The target is uridine kinase, an enzyme that phosphorylates uridine and cytidine. Its binding site consists mainly of an exposed strand and the loops around it.

Target sequence: MSGLSDNRRVLVESVAEEFLHNSRRGRRLVAVEGASDAPAARFADDLATILGERGQHAVRVSLGDVDEATLRRDTIEPFRAGTLPGADEDAVLVVDGRRLLNDAVRGVWHFTVWTLAGDDLPHSGVNVDVDVTDEDSPKRYFYDLCKLPPSFGERRPAAS

Starting minibinder, 64 residues: MLEVKESRLGRYARIGDLIVWPSDDEDAPDAVKVYTRDPDSPEYARLRREVHRLPRRILRELRR

Predicted structure:
Amino acid sequence: MSGLSDNRRVLVESVAEEFLHNSRRGRRLVAVEGASDAPAARFADDLATILGERGQHAVRVSLGDVDEATLRRDTIEPFRAGTLPGADEDAVLVVDGRRLLNDAVRGVWHFTVWTLAGDDLPHSGVNVDVDVTDEDSPKRYFYDLCKLPPSFGERRPAAS
Amino acid sequence: MLEVKESRLGRYARIGDLIVWPSDDEDAPDAVKVYTRDPDSPEYARLRREVHRLPRRILRELRR
């Protein structure tokens, strides 16, 4: 707790609030992955800590690179069944690792975070992209949804 | 100048400091997500106004 800068705490609290606004009860699952493993793990640690300060039962699991079958058998299924340590009825599972966000498992998470730094790319399929280039002052990576005119280039007829 | 690039996260286009991803919104299949680190910059404002000028060939490549 004492290791968080004021700016980092504000950002992590903002992310926790967004998650809790939409997922207030039940066994909830949160994935944190990133372009690099260590910043994602640190973010997941801080998120679990902040959730605990906000009255949640946070269950923290760090997986590294495990395949889908192992992820489901050893972590997801036991958490949902209440047999993973700490998996109380309204617990929040916070997982960091690799291969958490592919299509095979995307549907299990109630909330997803991608961390990136420097020239790393944002992830288009997560709830929050977090720029951790400065870990003491992380920032949300912003996007806008831009609808394009239908067939603008295709409305110009060839002299066909 | 502008072309679709490949990454392990998928296909994207870069325009200056902007990253353009296809939208996965079923209700807006022609939409794109335009990412920026600085939403207040004049460059972002200018490029956002011009994103509709992306050639349809580029949009099709982003979605392949």

The binder's fourth strand and the adjoining loop pair with the target's backbone at Phe142, Asp144 and Cys146. Its second helix lies alongside, and its sheet meets the target loop from Leu121 to Ser124.

All structures and binding effects here are computed predictions, not experimental findings. Each design is compared with the baseline, the best design so far, and its replacements carry forward only if it becomes the new baseline.

## Design 1

What is the predicted effect of T36V on binding?

Result: Neutral. Binder position 36 hydrogen-bonds to target Phe142 backbone to backbone, which the similarly shaped valine also does. Binder Val51 loses contact with target Cys146 at no evident cost. The starting design remains the baseline.

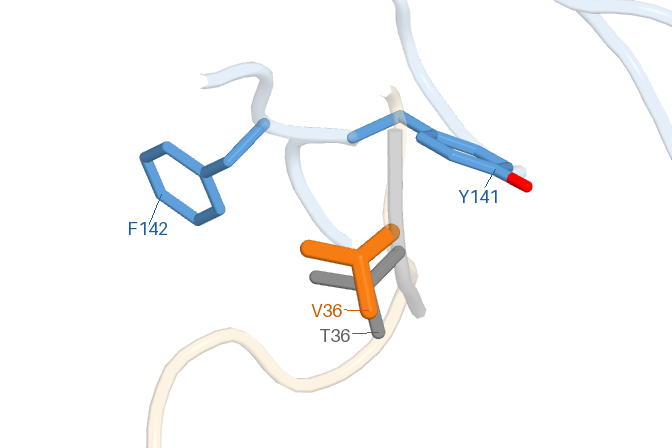
T36V beside target Tyr141 and Phe142, with the old side chain gray, the new one orange and the target residues blue. In every panel, a dashed line is a polar contact in that particular model; the text follows the consensus of the predictions, so the two can differ.

## Design 2

Say S7N, A28M and L59F go into the binder. Gain, loss or no real change?

Result: A predicted loss. In the baseline, binder Leu59 rests against target Leu148, while Ser7 and Ala28 only graze the target. The variant cannot be placed reliably, so the cause is unresolved.

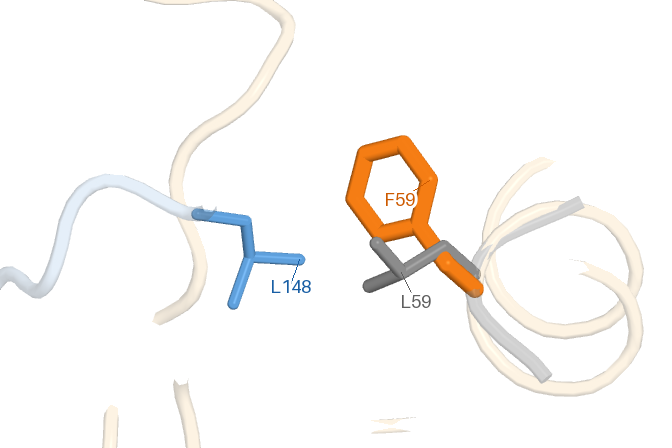
L59F beside target Leu148.

## Design 3

Do T36V, R48F and L59K strengthen the binder's hold?

Result: No, predicted binding stays roughly level. Binder position 48 trades a salt bridge with target Asp144 for aromatic packing against Asp144 and Cys146, which may compensate. Binder Lys59 still covers target Leu148, and Val36 keeps its backbone bond. The baseline stands.

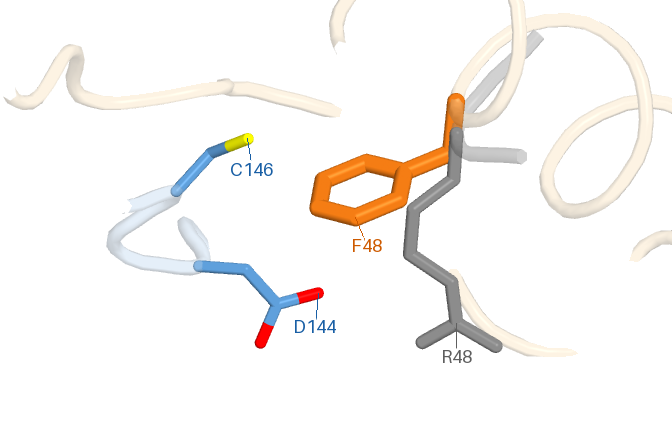
R48F beside target Asp144 and Cys146.

## Design 4

How does K33Y affect binding strength?

Result: Predicted strength decreases. Lys33, on the binder's pairing strand, lies against target Tyr143 and hydrogen-bonds to the backbone of target Ser124. The variant has no dependable binding pose, perhaps because a rigid ring cannot follow lysine's flexible path.

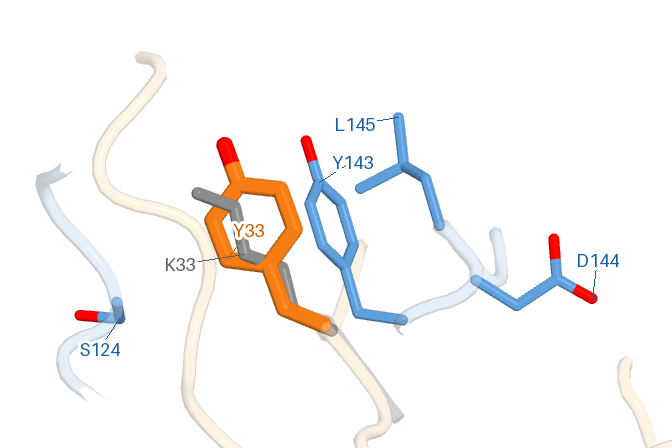
K33Y laid onto the baseline pose, near target Ser124 and Tyr143.

## Design 5

What is the modelled effect of R37P?

Result: Negative. The binder's loop residue Arg37 engages the target through a salt bridge with Asp131, a hydrogen bond to the Gly118 backbone and packing against Tyr141. Proline can supply neither polar interaction and restricts the backbone, which may explain why no clear pose emerges.

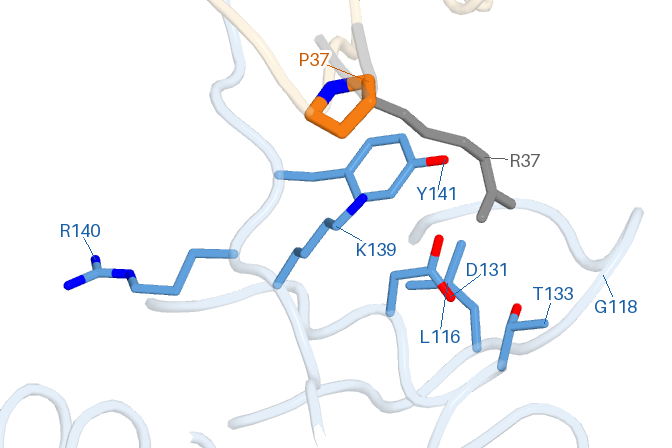
R37P near target Gly118, Asp131 and Tyr141.

## Design 6

Suppose the binder carries R8H and V32A. Gain, loss or no real change?

Result: A computed loss. Binder Arg8 only brushes the target, while Val32 pairs with the backbone of target Cys146. Alanine favors strands less than valine and might loosen that pairing, but the variant's pose is uncertain and neither replacement is tested alone.

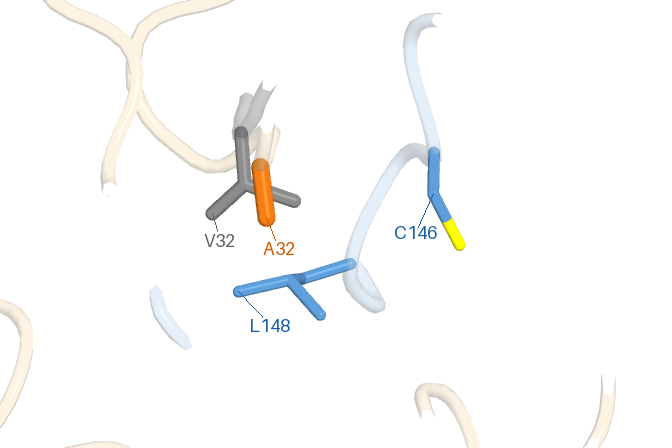
V32A beside target Cys146 and Leu148.

## Design 7

Does P55L tighten the binder's grip?

Result: Yes, predicted binding strengthens greatly. Pro55, in the binder's second helix, makes no lasting target contact, whereas leucine packs against target Lys147 and Leu148. It probably both buries nonpolar surface and steadies the helix. Binder Asp30, Tyr35 and Tyr44 also gain contacts. This becomes the baseline.

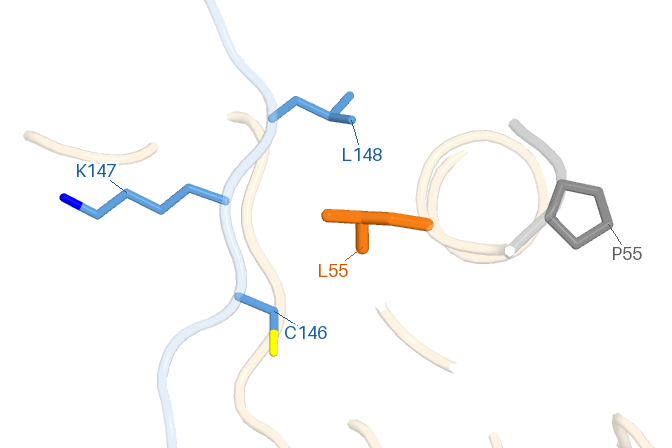
P55L near target Lys147 and Leu148, with the old binder laid onto the new pose.

## Design 8

What impact do Y12E and K33W have on binding strength?

Result: Predicted strength falls sharply. In the baseline, binder Tyr12 covers target Leu121, and Lys33 reaches target Ser124 and Tyr143. A charge beside leucine or a bulky ring on the pairing strand could each be responsible, but there is no reliable pose to inspect.

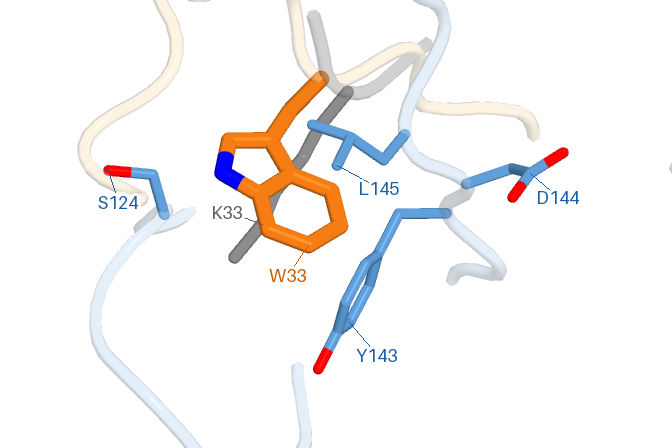
K33W near target Ser124 and Tyr143.

## Design 9

What is the expected effect of D30Y with Y35H?

Result: Strongly negative. Binder position 30 loses its backbone bond and packing with target Leu148. His35 still sits among target Pro122, Tyr141 and Tyr143, but lacks tyrosine's hydrogen bond to the target His123 backbone, plausibly because it is shorter. Binder Tyr44 also releases target Asp144. Either replacement could contribute.

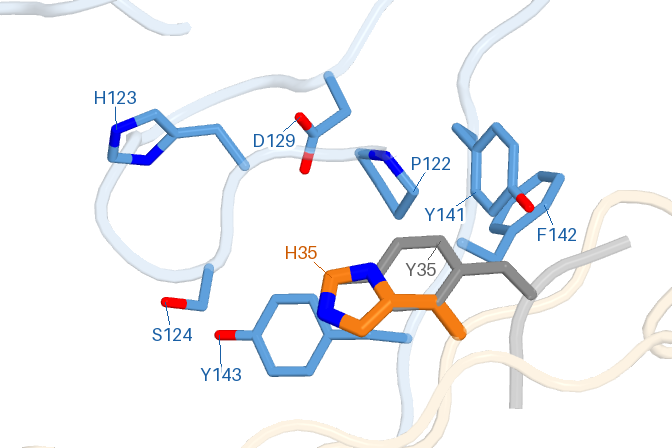
Y35H among target Pro122, His123, Tyr141 and Tyr143.

## Design 10

Say I19L, P22A and D25L arrive together. Gain, loss or no real change?

Result: A predicted gain. Binder Leu19 touches target Leu121 and Pro122 more lightly than isoleucine does. In the first helix, Ala22 makes no lasting contact and Leu25 grazes target Leu148. Binder Pro29 takes over Asp30's backbone bond and packing with that leucine, and Thr36 adds packing against target Phe142. These mixed shifts do not clearly explain the gain. All three replacements join the baseline.

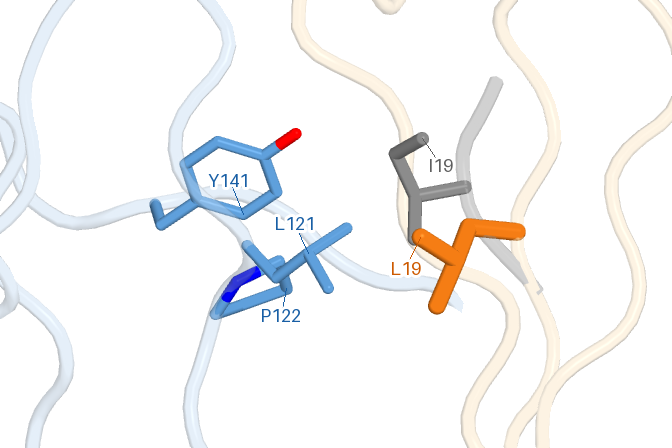
I19L beside target Leu121 and Pro122.

## Design 11

Do V32I, K33R and R56P strengthen the hold on the target?

Result: No, modelled binding gets much weaker. Binder Ile32 keeps the strand pairing, and Arg33 contacts target Ser124 and Tyr143. Pro56 loses arginine's light contacts, and nearby His52 leaves target Pro149. Proline may distort the second helix, though its effect is not isolated.

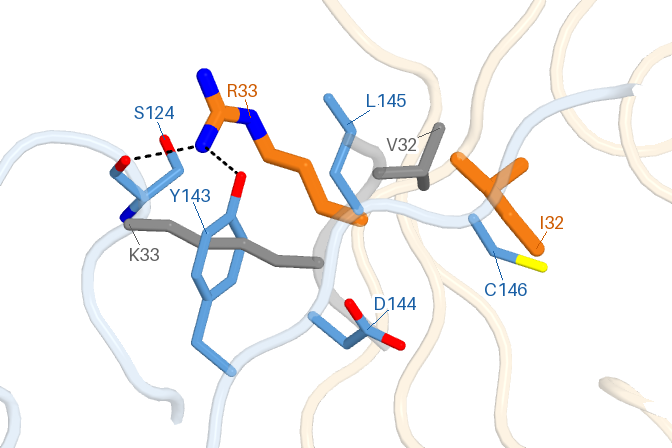
K33R and V32I near target Ser124, Tyr143 and Cys146.

## Design 12

How does binding strength respond to D24A and T36S?

Result: Predicted strength drops steeply. Binder Ser36 keeps the backbone bond to target Phe142 but, lacking threonine's methyl group, no longer packs there. The Ala24 backbone bonds to target Arg106, while binder Trp21 loses its hydrogen bond to target Pro122. The contacts do not single out a cause.

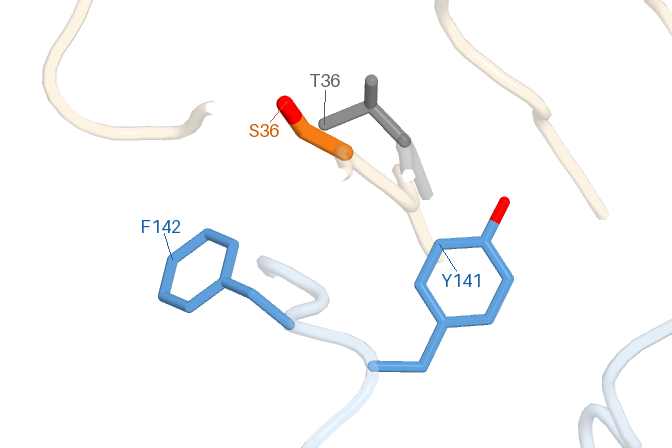
T36S beside target Tyr141 and Phe142.

## Design 13

What is the computed effect of L9V, D24A and D30L?

Result: Strongly negative. The binder's loop residue Leu9 nestles against target Trp114 and His123, which a shorter valine may not reach. Both aspartates touch the target only lightly, although D24A also appears in the previous design and could matter. No trustworthy pose is available to settle it.

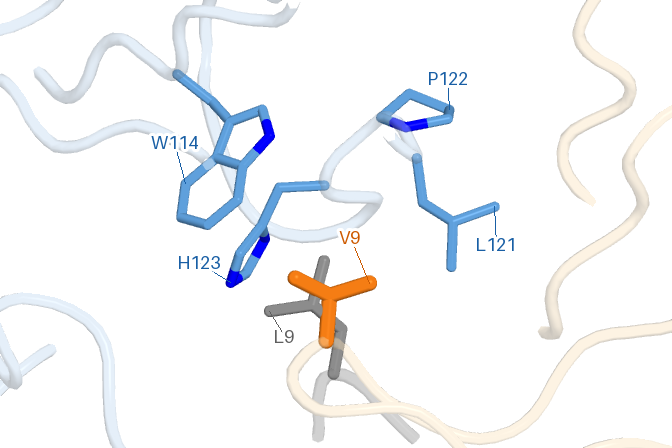
L9V near target Trp114 and His123.

## Design 14

Suppose P29H, Y35N and T36N are introduced. Gain, loss or no real change?

Result: A large predicted loss. All three original residues provide packing: Pro29 against target Leu148, Tyr35 against target Pro122, Tyr141 and Tyr143, and Thr36 against target Phe142. More polar side chains probably suit these surfaces poorly, though the variant's placement is uncertain.

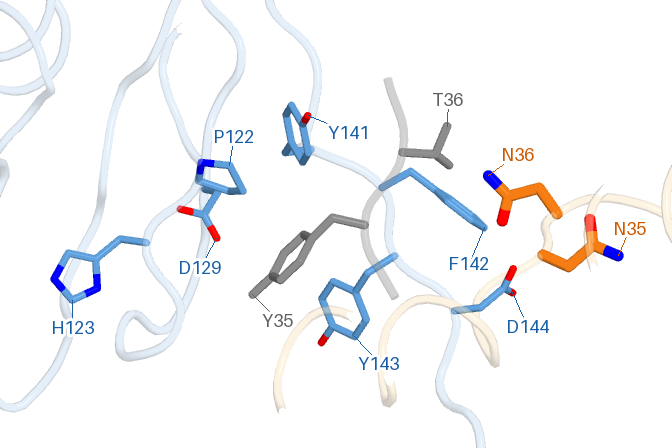
Y35N and T36N laid onto the baseline pose, near target Pro122, Tyr141, Phe142 and Tyr143.

## Design 15

Does H52R make the binder hold on more firmly?

Result: No, predicted binding weakens. His52, in the binder's second helix, hydrogen-bonds to the backbone of target Lys147 and rests against target Pro149. Arginine loses the bond and only skims the proline, suggesting that the compact ring fits this spot better.

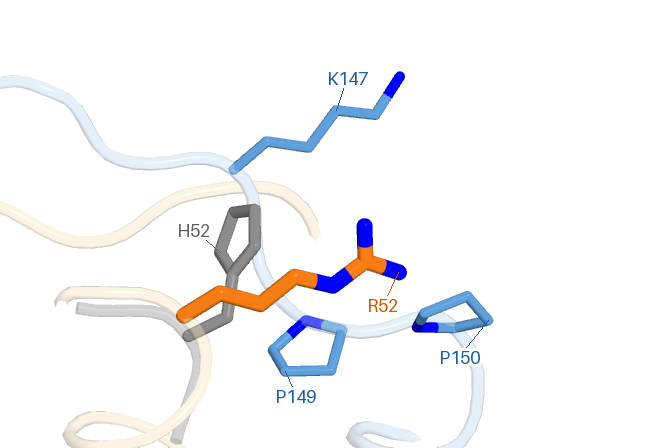
H52R beside target Lys147 and Pro149.

## Design 16

What do S7E and T36W do to binding strength?

Result: Modelled strength decreases greatly. Binder Trp36 retains both backbone bonding and packing with target Phe142. Glu7 loses serine's faint contact with target Leu121, and binder Pro29 leaves target Leu148 as Asp30 takes over the backbone bond. Added bulk or charge may be unfavorable, but the contacts do not explain so large a drop.

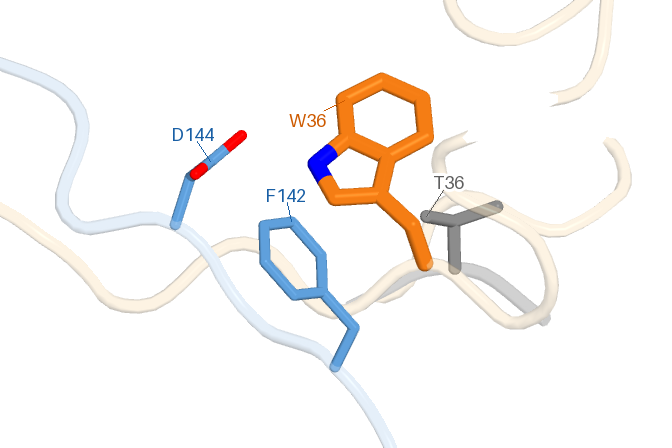
T36W beside target Phe142 and Asp144.

## Design 17

What is the predicted effect of D17S and W21N?

Result: Positive. Binder position 17 has no lasting target contact either way. Asn21, on the third strand, gives up tryptophan's packing against target Leu121, Pro122 and Ser124 and its bond to the Pro122 backbone. Binder Tyr12 now packs against and bonds to that proline, and Leu9 reaches target Leu121. Removing the large ring may let these neighbors settle in, though D17S could contribute. Both replacements carry forward.

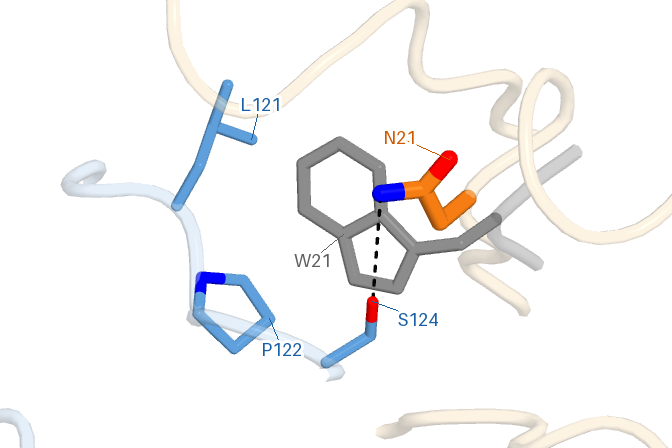
W21N near target Leu121, Pro122 and Ser124.

## What the target favors

Design 17 is the best overall, predicted to bind far better than the start. It carries D17S, I19L, W21N, P22A, D25L and P55L.

Final sequence: MLEVKESRLGRYARIGSLLVNASDLEDAPDAVKVYTRDPDSPEYARLRREVHRLLRRILRELRR

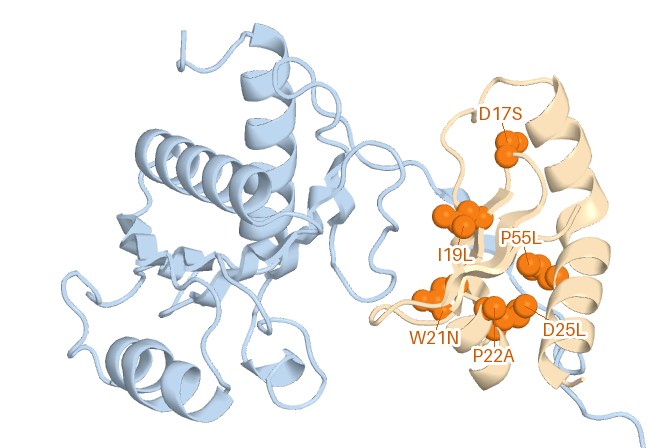
The final complex, with the target pale blue, the binder pale orange and side chains that differ from the start as orange spheres.

The predictions favor a binder that pairs its backbone with target Cys146, Asp144 and Phe142 through positions 32, 34 and 36. Along that stretch they favor a flexible lysine at 33, an aromatic tyrosine at 35, and an arginine at 37 that reaches target Asp131. A small branched side chain appears to suit 36, where valine matches threonine in the starting design.

In the second helix, they favor histidine at 52 and leucine at 55, the only replacement to improve predicted binding on its own. In the final complex, binder Leu25, Leu55, Arg56 and Leu59 gather around target Phe152, while Tyr44 and Arg48 hold target Asp144. Binder Leu9, Tyr12 and Leu19 give largely nonpolar cover to the target's Leu121 and Pro122, with no need for tryptophan at 21.

The predictions disfavor tyrosine at 33, proline at 37 and arginine at 52. With less certainty, because the replacements come in groups, they also argue against other large residues at 33, smaller ones at 9, 32 or 35, serine, asparagine or tryptophan at 36, alanine at 24 and proline at 56.